The target is a bacterial protein containing a DUF4160 domain; the sequence used here may be just one domain of it. The site spans several strands and their neighbouring loops, and mixes aromatic side chains with charged ones. The binder is a helical minibinder of 76 residues. All structures and outcomes described here are computed, and none comes from an experiment.

Target sequence: MPTVKNISSPYRFFFYSFDCNEPMHVHVQRERMACKFWLEPIALSKNHGFTSKELNTIREIIYNNRNKIVEAWHEHCGEASRSEN

Starting binder sequence: NNNKPVPNMSFEELLEEFDYMAGKTEKAFKAFLKGATLEQLKFAYFHVKDMSSALPKLLARLIKAQIIIKEKELGQ

Computed backbone of the complex, before any changes:
């Protein structure tokens, strides 16, 4: 399960192995709280347990790190998932 | 870490094991789900519900089935 590295925050940003056939998104988790954000455009998909204030903070972190998160998505889901032999 | 009983896993550990088990046989995945608590199953279900791809849809269906089983057991 790849985690997006070098984001200074209390939240984990990560992808599942089965995410790659979906529109670009990122999973966010802290303790028992989790949410999902689309990346094109940045928008909340679903939320479990985060407050509106926390979701606004997470949205700003995603906005400020969008290029890093998008690059991590393509590294996870990119040319490796399309390998043909 | 893979030796820890599923009910003793933190939610963070649970999601890592869930992603790992999602790549295994359906039989192995079902066995993993049987070991999880109702709260853990609902947390995992959140992450795959409403997804459009074939594998997440299957995972969601299997998790939901186990939730129903556990709810019936607790309702006794």
């Amino acid at each position: 399960m790849p985690t997006v590295k070098n984001i200074s925050s209390p939240y984990r940003f990560f992808f599942y192995s089965f995410d790659c056939n979906e529109p670009m998104h990122v999973h966010v988790q802290r303790e028992r709280m989790a949410c999902k954000f689309w990346l094109e455009p940045i928008a909340l998909s679903k939320n479990h347990g985060f407050t509106s204030k926390e979701l606004n903070t997470i949205r700003e972190i995603i906005y400020n790190n969008r290029n890093k998160i998008v690059e991590a998505w393509h590294e996870h889901c990119g040319e490796a998932s399309r390998s043909e032999n | 870490n893979n030796n820890k009983p599923v009910p003793n896993m933190s939610f963070e550990e649970l999601l890592e094991e869930f992603d790992y088990m999602a790549g295994k046989t359906e039989k192995a995945f079902k066995a993993f789900l049987k070991g999880a608590t109702l709260e853990q199953l609902k947390f995992a279900y959140f992450h795959v519900k409403d997804m459009s791809s074939a594998l997440p849809k299957l995972l969601a269906r299997l998790i939901k089935a186990q939730i129903i089983i556990k709810e019936k057991e607790l309702g006794q």

In the starting model, binder helix 1 runs past target M1, R12, Y16, S17, F18, Q29 and R32. Helix 3 lies against target A34, C35, K46, N47 and H48, and also reaches Y16. The loop after it hydrogen-bonds to target E22, while helix 4 helps surround target F18. Each mutant is compared with its parent, the best design so far, which at first is the starting binder.

The first mutant changes E to A at position 12, and predicted binding is about the same. In helix 1, binder E12 lies against target R12 and forms a salt bridge with it. Alanine only grazes R12 and Q29. The bridge seems dispensable, perhaps because binder E16 also pairs with that arginine. The parent stays.

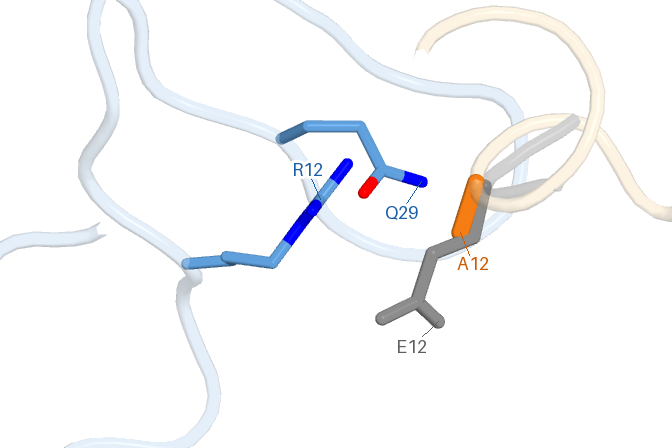
E to A at position 12 beside target R12 and Q29, with the old side chain gray, the new one orange and target residues blue, as in all close-ups. In every panel, a dashed line is a polar contact in that particular model; the text counts only contacts that most of the models share.

Changing E to Q at position 12 together with F to Y at position 46 is predicted to weaken binding. Glutamine still rests on target R12 but has no charge for a salt bridge. On helix 3, tyrosine keeps most of the phenylalanine's packing and adds hydrogen bonds to the backbone of target A34, C35, K36 and K46. Farther off, binder S52 and S53 each give up a hydrogen bond to target E22. The new bonds may come at the loop's expense, though the two mutations cannot be separated. Neither is kept.

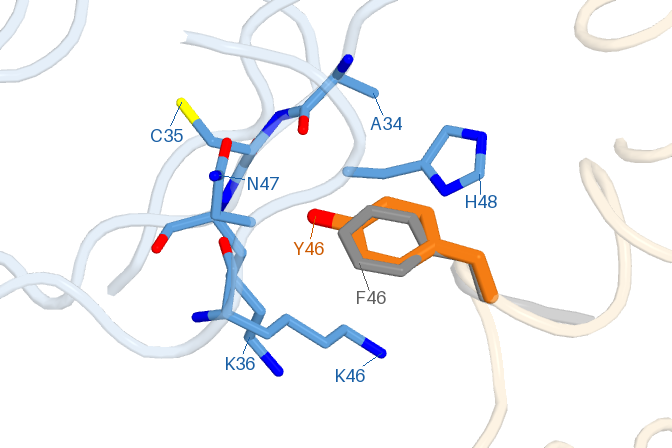
F to Y at position 46, with target A34, C35, K36, K46, N47 and H48.

With L to F at position 15 and F to Y at position 46, predicted binding is much weaker. In the parent, binder L15 on helix 1 touches target M1 and Q29. The mutant has no reliable placement on the target, so there are no new contacts to read. Both side chains grow at positions already touching the target, which makes crowding plausible but unproven.

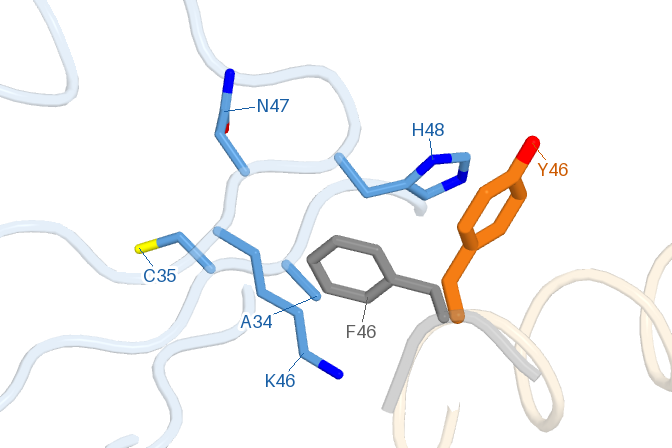
F to Y at position 46, shown among target A34, C35, K46, N47 and H48.

A single mutation, L to M at position 15, leaves predicted binding essentially unchanged. Methionine trades the leucine's contacts with target M1 and Q29 for one with Y16, and binder F18 loses touch with that same tyrosine. A flexible hydrophobic side chain of similar size appears to rearrange the packing without improving it. Leucine remains.

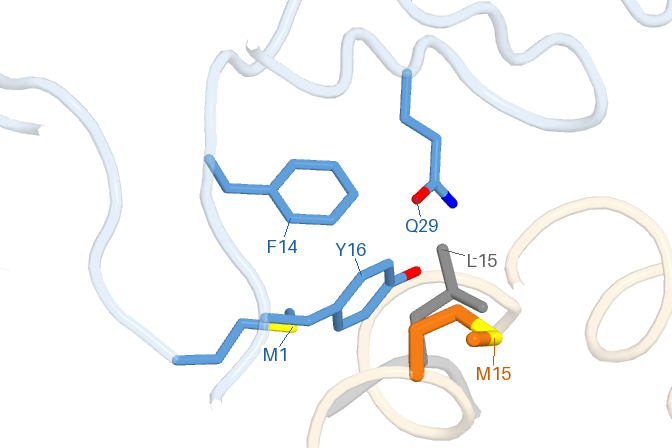
L to M at position 15, near target M1, F14, Y16 and Q29.

L to W at position 15 is predicted to weaken binding greatly. Tryptophan reaches more of the target than leucine does, covering M1, T3, R12, F14 and Y16. However, binder E16 leaves target M1, binder F43 leaves target A34, and binder S53 loses its backbone hydrogen bond to target E22. Losses this widespread suggest that the large ring shifts the binder's seating. More contact at one position need not make a better interface.

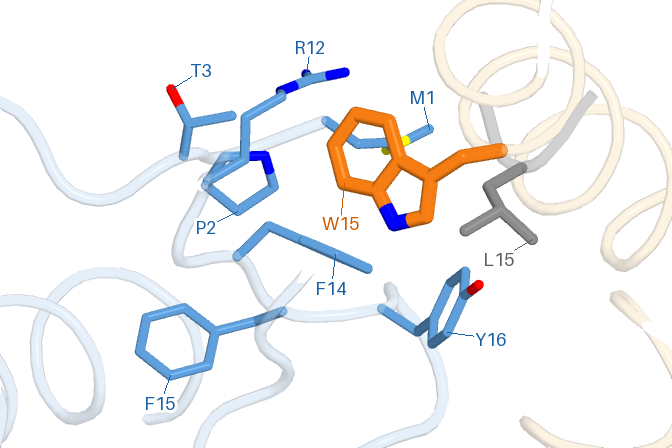
L to W at position 15, with target M1, T3, R12, F14 and Y16 among the residues drawn.

The next mutant combines F to Y at position 18 with H to M at position 47, and its predicted binding is weaker. Binder Y18, on helix 1, meets target Y16 and F18 just as the phenylalanine did. On helix 3, methionine spreads over target F14, Y16, H27 and A34 but cannot reproduce the histidine's hydrogen bond to Y16. Binder F46 also loses contact with target C35. The cost could lie in these losses or in the added hydroxyl at position 18.

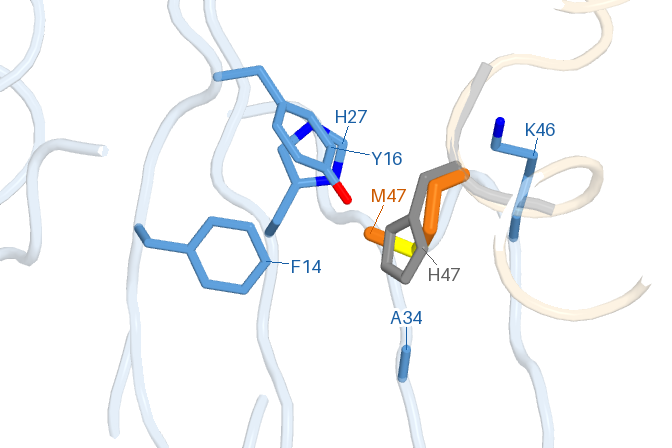
H to M at position 47, with target F14, Y16, H27, A34 and K46.

S to T at position 52 is predicted to strengthen binding. This loop residue hydrogen-bonds to target E22 through both backbone and side chain, and threonine preserves that arrangement. Elsewhere, binder D19 gains a hydrogen bond to the backbone of target M1, and a backbone hydrogen bond to target K46 passes from binder K49 to H47. Threonine's branched side chain may steady the loop while still offering a hydroxyl to the carboxylate. This mutant becomes the parent.

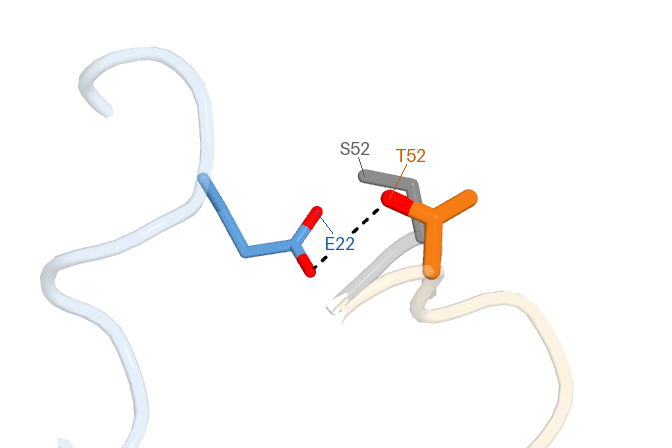
S to T at position 52, next to target E22.

Predicted binding is stronger when F to L at position 43 is paired with H to Q at position 47. Both sit on helix 3. Binder F43 lies against target Q29, R32, A34 and H48, whereas leucine only brushes the last three. Glutamine retains the histidine's packing and hydrogen bond with target Y16, and the backbone bond to target K46. Binder L15 loses contact with target M1 and F14. The contacts do not explain the gain, and neither mutation can claim it alone. Both join T52 in the new parent.

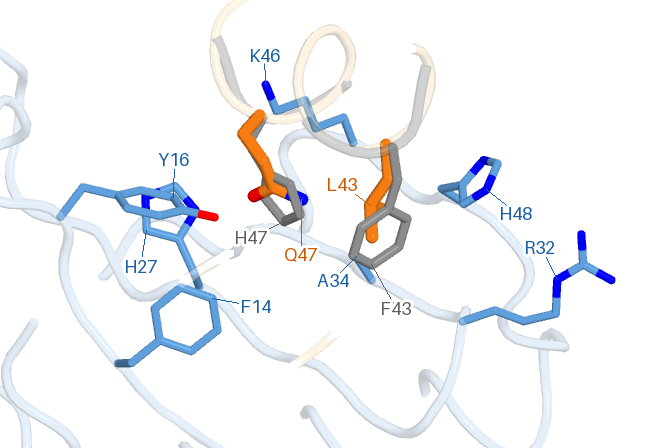
H to Q at position 47 and F to L at position 43, with target F14, Y16, H27, R32, A34, K46 and H48.

For F to Y at position 11, predicted binding is far weaker. In the parent, this helix 1 phenylalanine rests against target E31 and R32. With tyrosine, the model finds no dependable binding position. Since the only difference is a hydroxyl, the ring tip may sit where there is no room or no partner for a polar group. Phenylalanine stays.

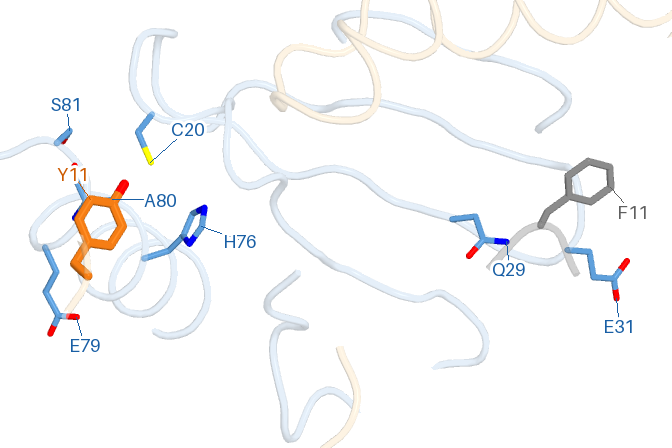
F to Y at position 11, laid onto the parent's pose, with nearby target residues including C20, Q29 and E31.

Mutating D to Y at position 19 and F to E at position 46 is predicted to weaken binding severely. Binder D19, on helix 1, lies against target M1, Y16 and S17 and hydrogen-bonds to both the side chain and backbone of S17. Binder F46 covers target A34, C35 and K46 through H48. The mutant cannot be placed with confidence. One mutation swaps a compact hydrogen-bond acceptor for a bulky ring and the other swaps a packed ring for a charge, so either could be responsible.

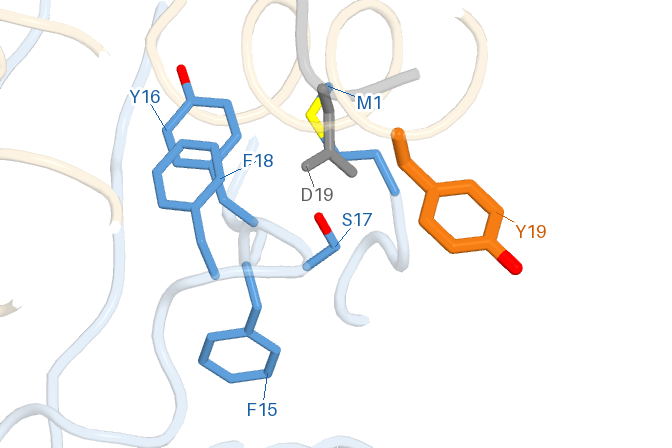
D to Y at position 19, laid onto the parent's pose, beside target M1, F15, Y16, S17 and F18.

E to A at position 12, this time with K to D at position 49, is predicted to strengthen binding. Alanine again gives up the salt bridge to target R12. In the loop, binder K49 only skims target K46, putting like charges close together, whereas aspartate forms a salt bridge with it. Binder Q47 loses its backbone hydrogen bond to that lysine. The alanine alone was neutral in an earlier parent, so the charge reversal is the likelier source of the gain. Both mutations are carried into the new parent.

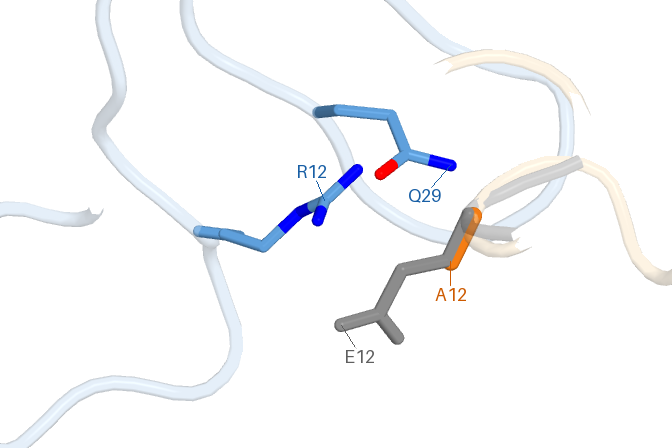
E to A at position 12, with target R12 and Q29.

A mutant with M to A at position 21 and K to E at position 42 has much weaker predicted binding. Neither binder M21 on helix 1 nor K42 on helix 3 touches the target consistently, yet the mutant has no well-defined placement. Direct contacts offer no explanation. An effect on the binder's own packing or charge is possible.

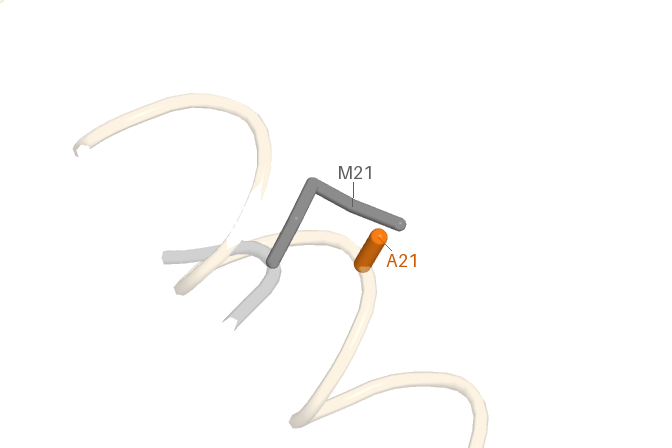
M to A at position 21, with no target residue close enough to draw.

Pairing M to A at position 21 with E to K at position 71 is predicted to weaken binding sharply. Neither position, the latter on helix 4, has a lasting target contact before or after. Binder L15 gains contact with target F14 and binder S53 with target N21, while binder F46 leaves target C35 and T52 loses a hydrogen bond to target E22. The shared alanine makes position 21 the suspect in both this mutant and the previous one, perhaps because methionine supports the helical bundle, but it is not tested alone. The parent stands.

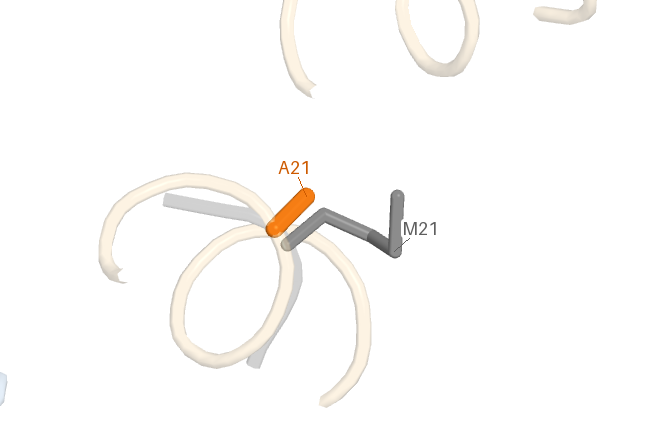
M to A at position 21, where no target residue lies near enough to be shown.

K to A at position 27 with A to M at position 44 makes little difference to predicted binding. These positions, on helices 2 and 3, stay clear of the target in parent and mutant alike. Binder L15 loses its contact with target Q29, at no evident cost. Neither mutation is adopted.

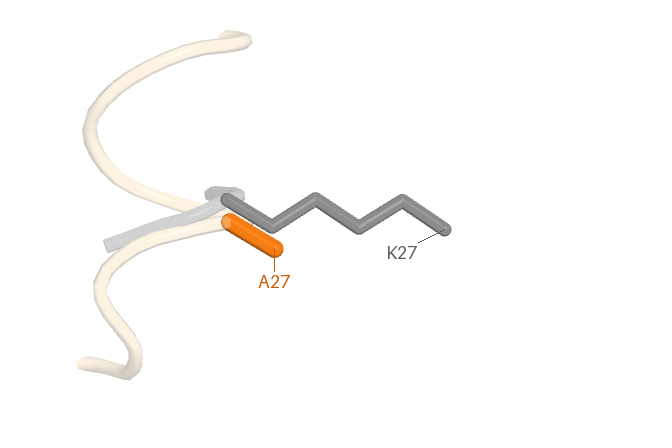
K to A at position 27, with no target residue in drawing range.

On its own, K to A at position 27 leaves predicted binding about level. Neither side chain makes steady contact with the target. This suggests that the previous pair was two tolerated mutations rather than opposing effects that cancel.

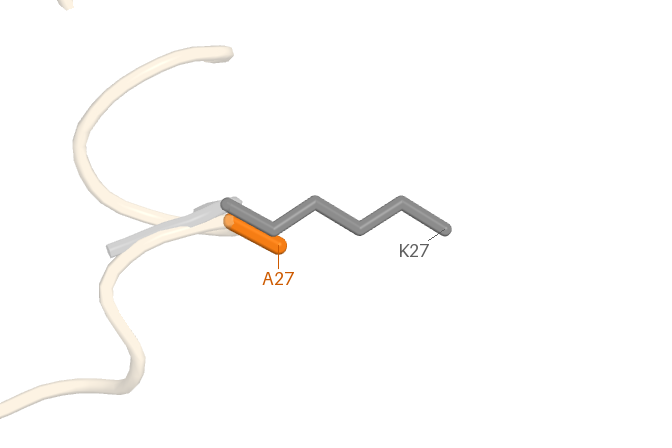
The single mutation K to A at position 27, too far from the target for any of its residues to be drawn.

D to T at position 19 is predicted to weaken binding drastically. The parent's aspartate hydrogen-bonds to target S17 and lies against M1 and Y16, while the threonine mutant has no trustworthy pose. Threonine is polar, but it is uncharged, branched and less favorable in a helix. The carboxylate's fit to S17 probably matters, which is also consistent with the earlier mutant carrying tyrosine here.

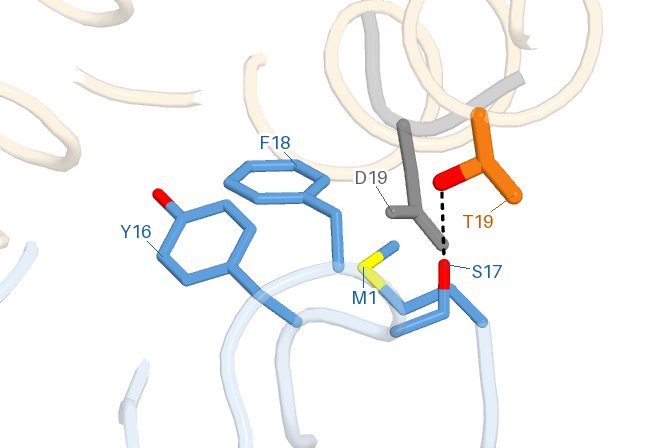
D to T at position 19, with target M1, Y16, S17 and F18.

With A to W at position 22 and M to H at position 51, predicted binding falls a long way. Binder A22, on helix 1, touches target F18, and tryptophan extends that contact to S17. In the loop, histidine keeps the methionine's contacts with target F18 and E22 and adds a hydrogen bond to target D19. Meanwhile, the binder's own D19 no longer packs against target S17. The tryptophan may crowd that aspartate, though the more polar histidine could also suit target F18 poorly. Neither is retained.

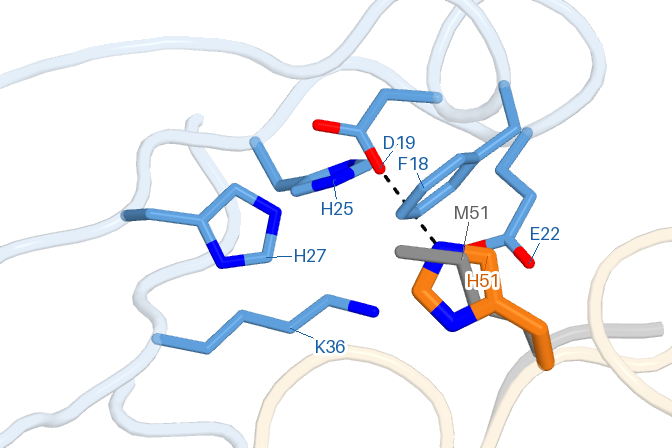
M to H at position 51, with target F18, D19, E22, H25, H27 and K36.

F to K at position 46 and Q to I at position 47 together leave predicted binding roughly where it was. Lysine gives up the ring's broad packing and hydrogen-bonds to the backbone of target N47. Isoleucine loses the hydrogen bond to target Y16 but lies against Y16 and F18. Binder F11 moves off target E31 and onto Q29, M33 and A34, binder F18 leaves target Y16, and the salt bridge from binder E39 to target R32 disappears. New packing may offset the losses, so neither the ring at 46 nor the hydrogen bond at 47 seems indispensable. The parent is unchanged.

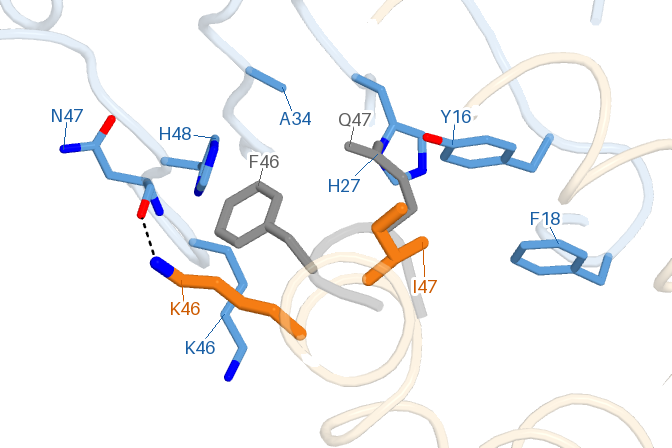
F to K at position 46 and Q to I at position 47, with target Y16, F18, H27, A34, K46, N47 and H48.

The best design overall carries E to A at position 12, F to L at position 43, H to Q at position 47, K to D at position 49 and S to T at position 52. Its predicted binding is much stronger than the starting binder's, and its interface is modelled with confidence.

Final binder sequence: NNNKPVPNMSFAELLEEFDYMAGKTEKAFKAFLKGATLEQLKLAYFQVDDMTSALPKLLARLIKAQIIIKEKELGQ

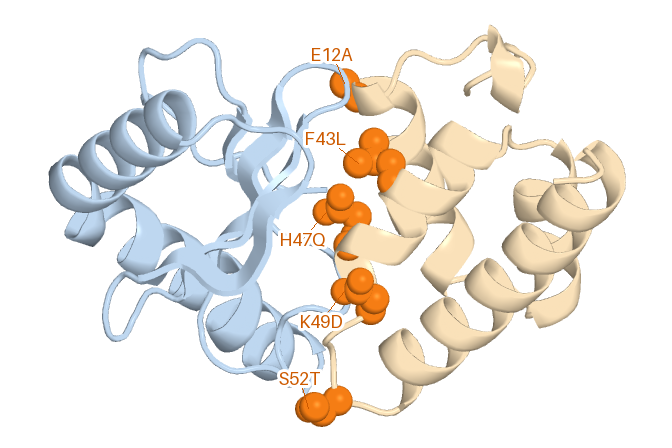
The final complex, with the target pale blue, the binder pale orange and the side chains that differ from the start as orange spheres.

The predictions favor a binder that surrounds target F18 with nonpolar side chains, here binder F18, A22, V48, M51, P56 and L59. On helix 1, they favor phenylalanine at 11 against target E31 and R32, a medium-sized hydrophobic residue at 15, and aspartate at 19 to hydrogen-bond with target S17. In the loop, they favor threonine at 52 and serine at 53 holding target E22. Acidic residues suit the target's basic ones: binder D49 pairs with K46, D50 with K36 and K46, E16 with R12, and E39 with R32. Helix 3 allows more choice. The best design has leucine at 43, phenylalanine at 46 and glutamine at 47, but lysine at 46 with isoleucine at 47 does about as well.

The predictions disfavor tyrosine at 11, tryptophan at 15 and threonine at 19. With less certainty, because these appear only in pairs, they also count against tyrosine at 46, tryptophan at 22 with histidine at 51, and trimming M21 to alanine. Against this target, extra bulk or extra hydrogen bonds are a poor trade in the models when they disturb the binder's hold on target S17 or E22.